The target is the large ribosomal subunit protein bL9 from the Parcubacteria group.

Target sequence: MKVLLLQDVRGIGRRMEIKNVSDGYARNFLIAKKLAIPANNSALKLKQESDQEEQKLLAVYNKLAQDLSSSVLEIQIKTGKNGEVFGSVKSEEIKSALLKKRLILNESEVILGRPLRVLGEHEVGVSMGRGIKGKVKVILSPLQA

Starting binder sequence: SLEELKRKLRRDMEEAERQIAIFAELIREARNSGNGPLESQYAAHYEVYRIKLRRIMLAYRALSIAEEMEEEEEEEEEEQQ

Backbone model:
């Protein structure tokens, strides 16, 4: 039996996905618990409209990722007399700076394995959403105490 | 419950509408200042929130179908009494 999911269901699928499951599982669990509806003509039409919007969203995420790749974010970090770096730049700081410049979306995630501690250029990854990834050049510049 | 899901979707719609209004104004400002690249950037953000709003509306309509099915089941039970 085919069903349209009303919300994410672990091990089955995501909201607005159509899944083929056993009739018993559909009727006695998914539909009974309001996790899904039968994939009737009304549900199929909604799924088709949702897929059309998803395609538009992917295209826009790719454009934002391209714009991000041509952008440069400068962040100043405190240094001592000998040029030693005090502290580090974490993903939260990079995200905040990118949001201020409106280069990413609120749901975007900065991909940073370790805080940045070295002056100069860094290539920092960003997940835009829906598996679309971009990159931004982050320049750490000294800020003298 | 379906009502909790509907309330969450309404809040998400309201947030999307706020962002649409913000970026509509930013697009106008960028256009008036002749900043084509910035206008294009803001237009992309605007389009994201328009698309999100449409998808939330579709999810809301799916919940309405579920509610109609509940009402039909209740009517069938009452008729069998």
């Amino acid at each position: 039996m085919k069903v349209l999911l009303l919300q994410d269901v672990r091990g089955i699928g995501r909201r607005m996905e159509i899944k083929n499951v056993s009739d018993g599982y559909a009727r006695n669990f998914l539909i009974a618990k309001k996790l899904a509806i039968p994939a009737n003509n009304s549900a199929l039409k909604l799924k088709q409209e949702s897929d059309q919007e998803e395609q538009k969203l992917l295209a826009v995420y790719n454009k934002l990722a391209q714009d991000l790749s041509s952008s440069v974010l400068e962040i100043q970090i405190k240094t001592g007399k000998n040029g030693e770096v005090f502290g580090s730049v974490k993903s939260e700081e990079i995200k905040s700076a990118l949001l201020k410049k409106r280069l990413i979306l609120n749901e975007s995630e900065v991909i940073l394995g370790r805080p940045l501690r070295v002056l100069g250029e860094h290539e920092v990854g960003v997940s835009m959403g829906r598996g679309i990834k971009g990159k931004v050049k982050v320049i750490l510049s000294p800020l003298q105490a | 419950s379906l009502e909790e899901l509907k309330r969450k979707l309404r809040r998400d719609m309201e947030e999307a509408e706020r962002q649409i209004a913000i970026f509509a104004e930013l697009i106008r400002e960028a256009r008036n200042s002749g900043n084509g690249p910035l206008e294009s950037q803001y237009a992309a953000h605007y389009e994201v929130y328009r698309i999100k709003l449409r998808r939330i509306m579709l999810a809301y309509r799916a919940l309405s179908i579920a509610e109609e099915m509940e009402e039909e089941e209740e009517e069938e039970e009452e008729e069998q009494q």

All structures and binding outcomes described here are computational predictions, not measurements.

## Round 1

Mutating binder Arg55 to Lys seems, in the prediction, to enhance affinity, and this design becomes the incumbent. On the binder's second helix, both side chains lie against target Glu53, form a salt bridge with Glu54 and approach the like-charged Arg130. Lysine rests less against Glu54. Its smaller charged tip may be easier to accommodate than a guanidinium group, but the contacts do not establish why it helps.

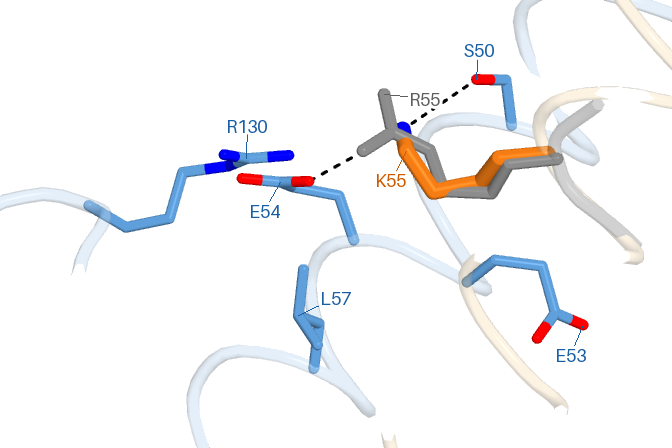
Binder Arg55 to Lys near target Glu53, Glu54 and Arg130, with the old side chain in gray, the new one in orange and target residues in blue. These views use one predicted model apiece and draw its polar contacts as dashes; the text follows the consensus of the predictions, so the two can differ.

## Round 2

Binder Leu5 to His leaves the modelled complex about as stable as before, and the incumbent stays. Either residue reaches from the first helix to target Gln7, a polar loop residue that apparently does not require an aliphatic partner.

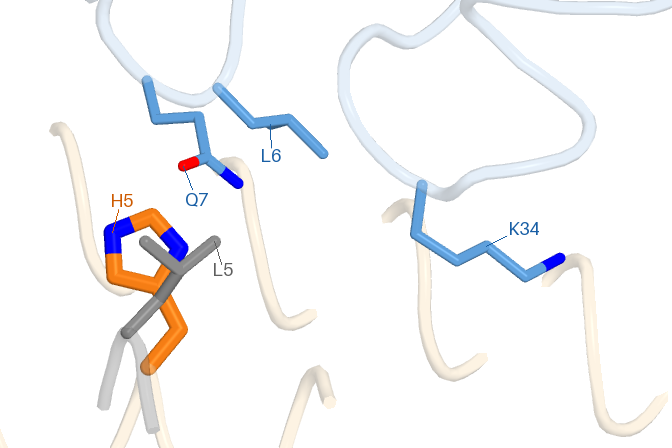
Binder Leu5 to His near target Leu6, Gln7 and Lys34.

## Round 3

Swapping binder Lys52 to Phe is expected to give an equally good binder, and the mutation is not kept. The salt bridge to target Glu107 gives way to a hydrophobic contact with target Leu57, while binder Lys55 gains a hydrogen bond to the backbone of target Ser50. These gains may offset the lost charge pair.

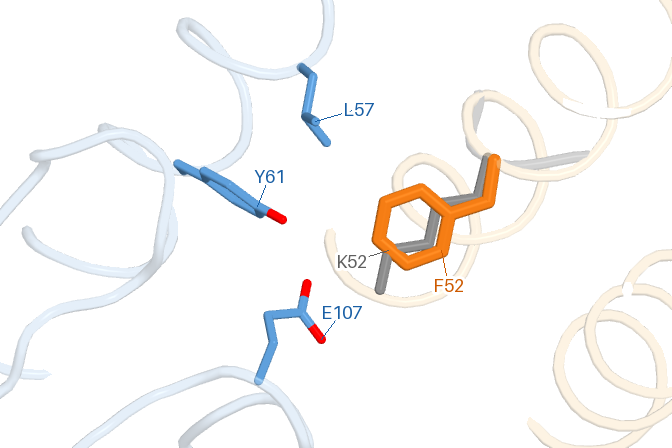
Binder Lys52 to Phe near target Leu57, Tyr61 and Glu107.

## Round 4

Given Pro37 to Gly, Ala44 to Ser, Lys55 to Met and Leu58 to Ile, the binder is predicted to bind no differently, so the incumbent stands. All four lie in the second helix, where position 37 has no persistent target contact in either form. Ser44 stays against target Leu64 and adds a hydrogen bond to Lys63. Met55 lies along target Glu53 and Glu54, shedding both the salt bridge and the like-charge approach to Arg130. Ile58 adds target Leu46 to the existing contacts with Glu49 and Ser50.

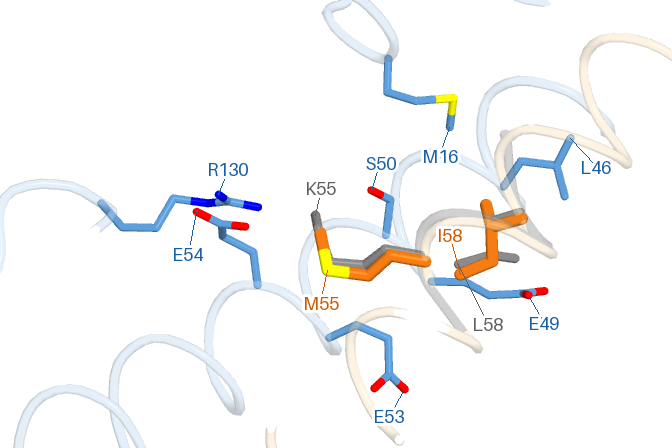
Binder Lys55 to Met and Leu58 to Ile near target Leu46, Glu49, Ser50, Glu53 and Glu54.

## Round 5

Binder Arg61 to Lys seems to leave computed affinity intact and is not carried forward. Lysine preserves the contact with target Leu46 but loses the salt bridge to Glu49, suggesting that this charge pair contributes little.

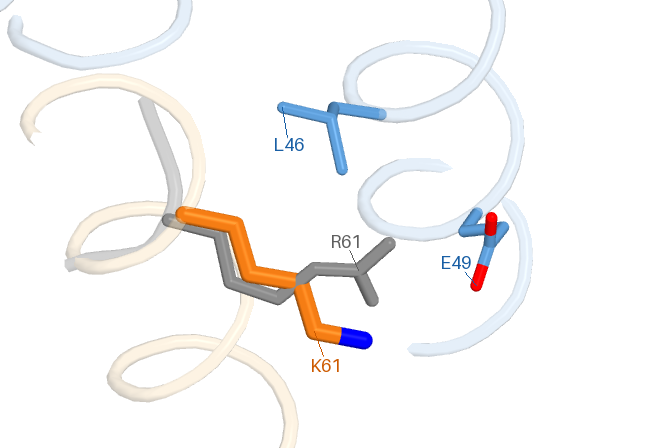
Binder Arg61 to Lys near target Leu46 and Glu49.

## Round 6

The predicted outcome of binder Lys55 to Phe is a complex of essentially unchanged stability, and lysine is retained. The ring lies across target Ser50, Glu53 and Glu54, with neither the salt bridge nor a charge to oppose Arg130. Binder Ile65 gains target Leu46, and binder Glu70 forms a salt bridge with target Lys34. Meanwhile, binder Ala59 leaves target Arg15 and Met16, and binder Leu63 leaves target Leu6. Positive charge thus appears dispensable at position 55.

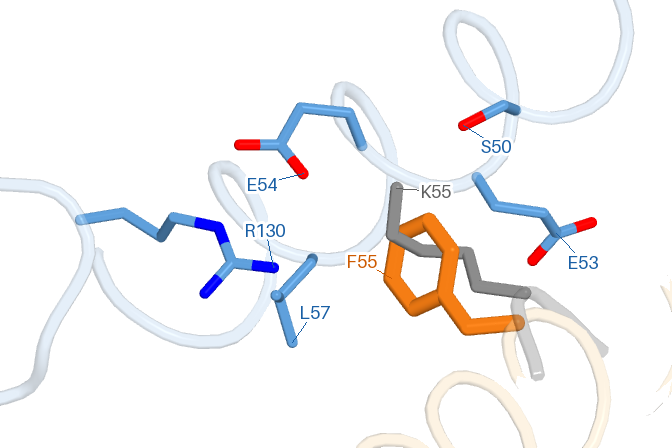
Binder Lys55 to Phe near target Ser50, Glu53, Glu54 and Arg130.

## Round 7

Introducing Ile22 to Leu, Gln41 to Ile, Ala44 to Asp and Val48 to Ile is expected to make a stronger binder, and all four mutations enter the incumbent. On the first helix, Leu22 reaches target Arg102, whereas isoleucine had no lasting contact. Ile41 trades hydrogen bonds to the backbone of target Lys101 and Arg102 for side-chain packing with Asp67 and Leu103.

Binder Asp44 keeps alanine's contact with target Leu64, adds a hydrogen bond to its backbone and forms a salt bridge with Lys63, although it also approaches the like-charged Asp67. Binder Ile48 brings an extra carbon to the same hydrophobic patch of target Leu57, Val60, Tyr61 and Leu105.

Nearby, binder Tyr42 gains a hydrogen bond to the backbone of target Lys101, and binder His45 settles against target Leu64 and Ile104. Hydrogen bonds from binder Ser40 to target Lys63 and from binder His45 to the target Arg102 backbone disappear. Fuller packing of this largely nonpolar surface is a plausible explanation, but no single mutation can be credited.

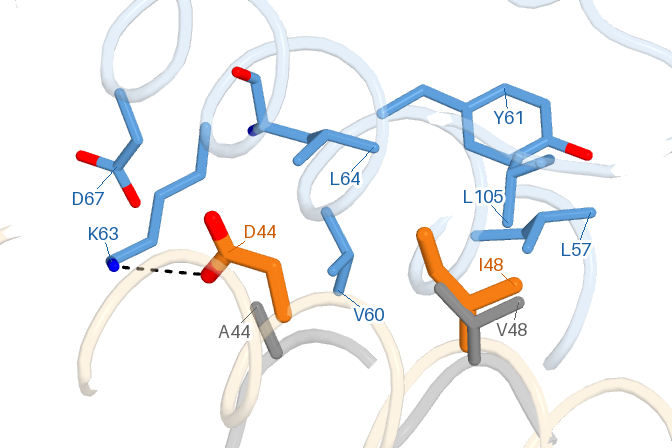
Binder Val48 to Ile and Ala44 to Asp near target Leu57, Val60, Tyr61, Lys63, Leu64 and Leu105.

## Round 8

If the binder receives Leu2 to Tyr, Tyr42 to Phe, Asp44 to Asn and Ala66 to Gly, it is predicted to bind much as before, and the incumbent holds. Tyr2 still meets target Lys34, and Phe42 stays against target Arg102 without the hydrogen bond to Lys101. Asn44 contacts target Val60 and Leu64, losing the Lys63 salt bridge but turning the like-charge encounter with Asp67 into a hydrogen bond, possibly an even trade. Gly66, like alanine, only grazes the target.

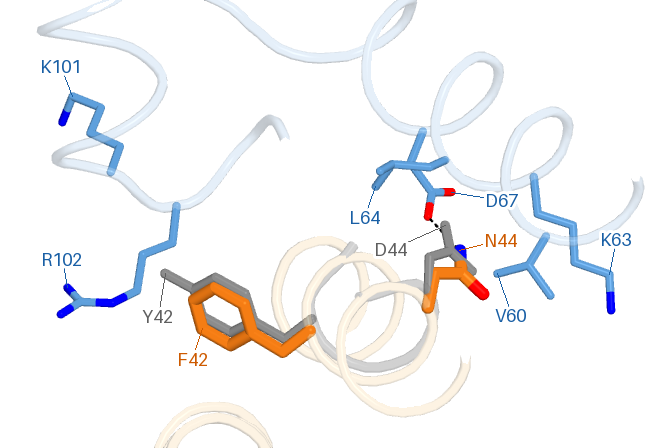
Binder Asp44 to Asn and Tyr42 to Phe near target Lys63, Leu64, Asp67, Lys101 and Arg102.

## Round 9

Together, binder Leu9 to Gly, Ser40 to Trp, Glu47 to Ile and Met69 to Gln seem to preserve predicted affinity, and none is adopted. Positions 9 and 40 have at most glancing target contacts before and after, and Ile47 meets target Val60 as glutamate did. Gln69 only brushes target Ile37 and Pro38, which methionine lay against. Salt bridges from binder Arg61 to target Glu49 and from binder Glu70 to target Lys34 also lapse. The contacts do not explain why these losses cost so little.

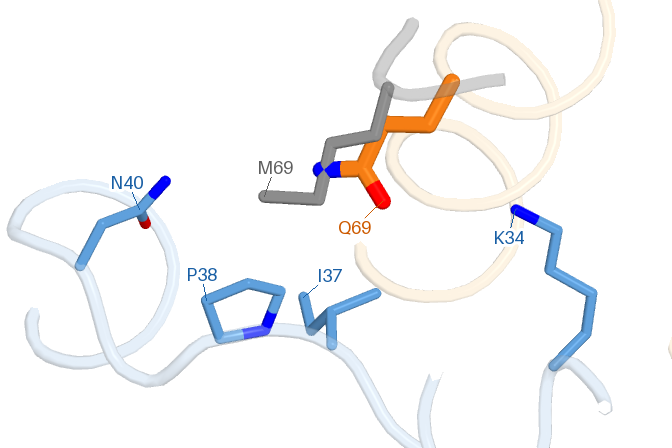
Binder Met69 to Gln near target Lys34, Ile37, Pro38 and Asn40.

## Round 10

Binder Arg31 to Lys leaves the computed stability of the complex about the same, and arginine stays. Neither side chain engages the target consistently from this first-helix position. The salt bridge between binder Glu70 and target Lys34 is lost without evident cost.

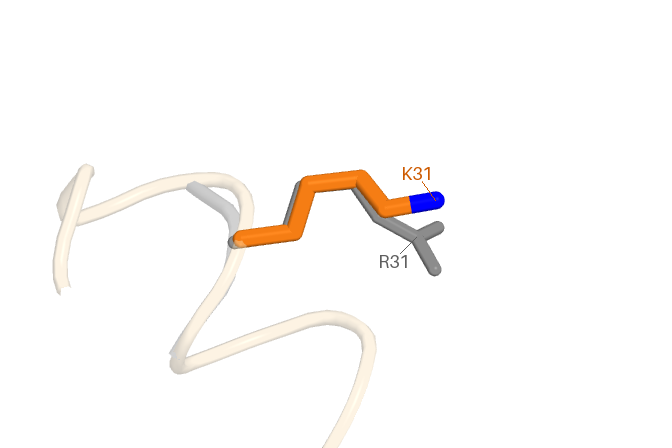
Binder Arg31 to Lys, with no target residue close enough to be drawn.

## Round 11

Substituting Asp44 to Leu, Arg54 to Lys, Lys55 to Gln and Ile65 to Phe is expected to yield a comparable binder, so the incumbent remains. Leu44 replaces polar interactions with packing against target Val60, Lys63, Leu64 and Asp67. Lys54 still touches target Glu53 but loses both the salt bridge to it and the like-charge approach to Lys56. Gln55 converts the salt bridge with target Glu54 into a hydrogen bond, and Phe65 inherits the contacts with target Ile37, Ser42 and Leu46. Binder Leu22 also leaves target Arg102. Each lost charge pair coincides with a relieved repulsion, which may balance it.

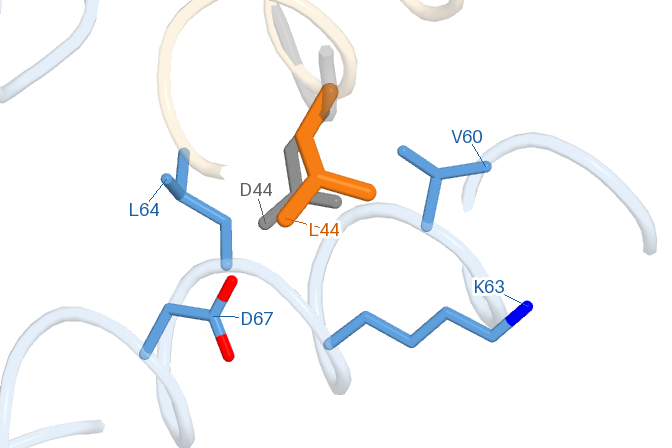
Binder Asp44 to Leu near target Val60, Lys63, Leu64 and Asp67.

## Round 12

With Asp12 to Glu, the binder is modelled to bind the target no differently, and the mutation is set aside. Aspartate has no persistent target contact, whereas the longer glutamate reaches from the first helix to form a salt bridge with target Arg15. The cost of desolvating and ordering these flexible side chains may cancel the attraction.

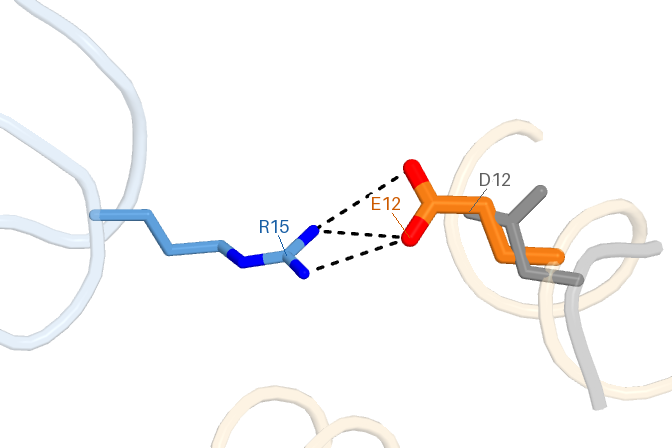
Binder Asp12 to Glu near target Arg15.

## Round 13

Binder Tyr42 to Gln, Arg61 to Phe, Ala62 to Val and Glu70 to Trp appear to leave computed affinity intact, and none is retained. Gln42 gives up tyrosine's contacts for a hydrogen bond to the backbone of target Arg102. Phe61 keeps target Leu46 but loses the Glu49 salt bridge. Val62 sits against target Leu4, Met16 and Leu46, which alanine only skimmed. Trp70 exchanges the salt bridge with target Lys34 for packing with both Lys34 and Leu6. Binder Leu2 and Ile65 lose target Lys34 and Ile37, respectively, so gains and losses may cancel.

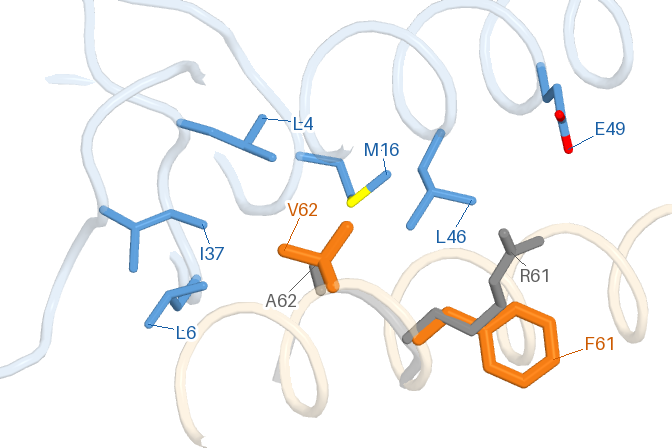
Binder Ala62 to Val and Arg61 to Phe near target Leu4, Met16, Leu46 and Glu49.

## Round 14

The modelled outcome of binder Leu58 to Ile, now alone, is an equally stable complex, and leucine stays. As in round 4, isoleucine adds target Leu46 to the contacts with Glu49 and Ser50, while the salt bridge from binder Glu70 to target Lys34 drops out. Either aliphatic shape seems to suit this stretch of target helix.

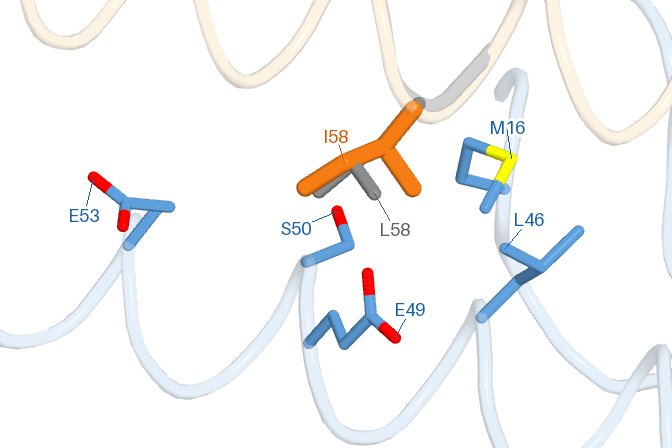
Binder Leu58 to Ile near target Leu46, Glu49 and Ser50.

## Round 15

Swapping Tyr42 to Phe by itself is expected to leave the binder about as strong, and the incumbent is kept. The ring remains against target Arg102, but removing the hydroxyl ends the hydrogen bond to the backbone of target Lys101. That bond therefore appears dispensable.

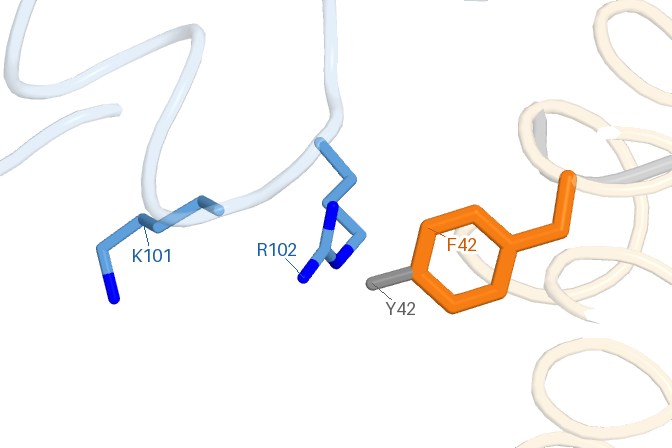
Binder Tyr42 to Phe near target Lys101 and Arg102.

## Round 16

If given Ala66 to Asp, the binder is predicted to bind about equally well, so alanine is retained. Where alanine only grazes target Leu6 and Ile37, aspartate lies against Ile37 and forms a salt bridge with Lys34. However, binder Leu2, Leu5 and Met69 lose target Lys34, Gln7 and Ile37, respectively. The new interactions may simply displace existing ones.

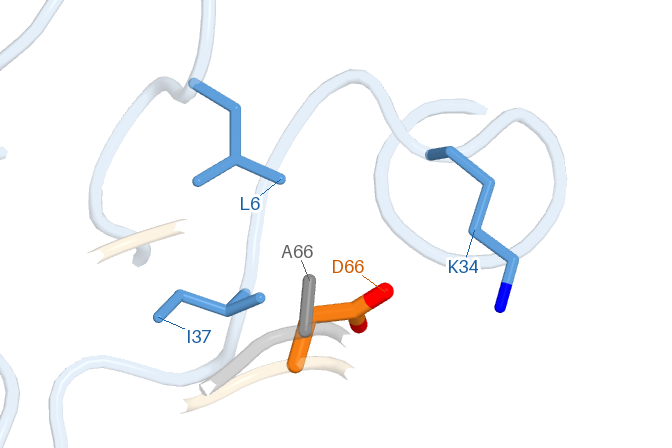
Binder Ala66 to Asp near target Leu6, Lys34 and Ile37.

## Round 17

Binder Leu2 to Tyr alone seems to maintain predicted affinity and is not adopted. The larger side chain keeps target Lys34 and also reaches Leu6, but binder Glu70 no longer lies against Lys34, again suggesting a redistribution of contacts.

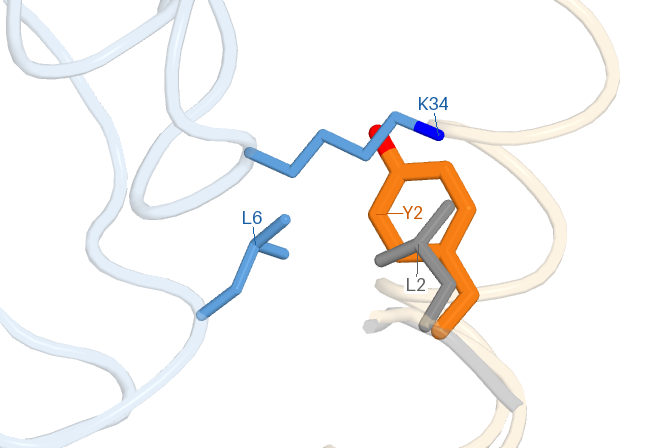
Binder Leu2 to Tyr near target Leu6 and Lys34.

## Overall design and target preferences

The best design is the incumbent from round 7, carrying Ile22 to Leu, Gln41 to Ile, Ala44 to Asp, Val48 to Ile and Arg55 to Lys. It is predicted to bind far better than the starting design, with a confidently modelled interface.

Final binder sequence: SLEELKRKLRRDMEEAERQIALFAELIREARNSGNGPLESIYADHYEIYRIKLRKIMLAYRALSIAEEMEEEEEEEEEEQQ

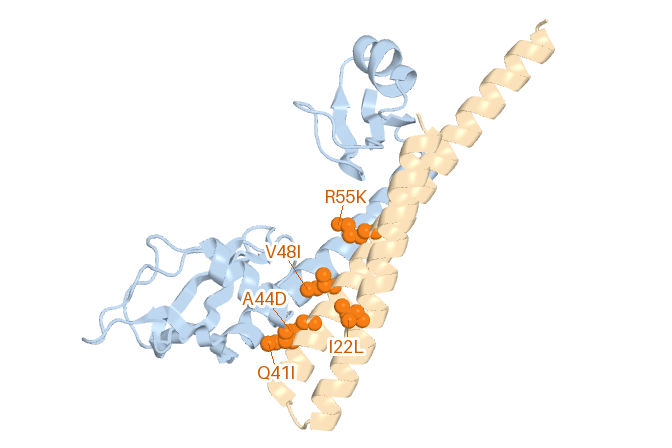
The whole final complex, with the target in pale blue, the binder in pale orange and side chains that differ from the start as orange spheres.

The predictions favor a long second helix that presents nonpolar side chains to the target's helical surface. Binder Ile48 covers target Leu57, Val60, Tyr61 and Leu105, Ile41 meets target Leu103, and Leu22 on the first helix lies against target Arg102. These residues are favored as a set with Asp44, which pairs with target Lys63, although Asn and Leu are tolerated at position 44 in combination with other mutations. Binder Phe23, His45 and Ile51 also support this region but remain untested.

At binder position 55, facing target Glu53 and Glu54, the predictions favor Lys over Arg, with Phe comparable to Lys. Position 42 accepts either Tyr or Phe against target Arg102, and position 58 either Leu or Ile. Binder Ile65 and Met69 provide nonpolar cover for target Ile37, though replacements are tolerated within larger sets.

No round is predicted to weaken binding clearly, so the evidence on what to avoid is limited. The predictions argue against Arg at binder position 55, and against relying on added salt bridges to target Arg15 or Lys34, or on extra bulk near target Leu6, none of which brings a computed gain.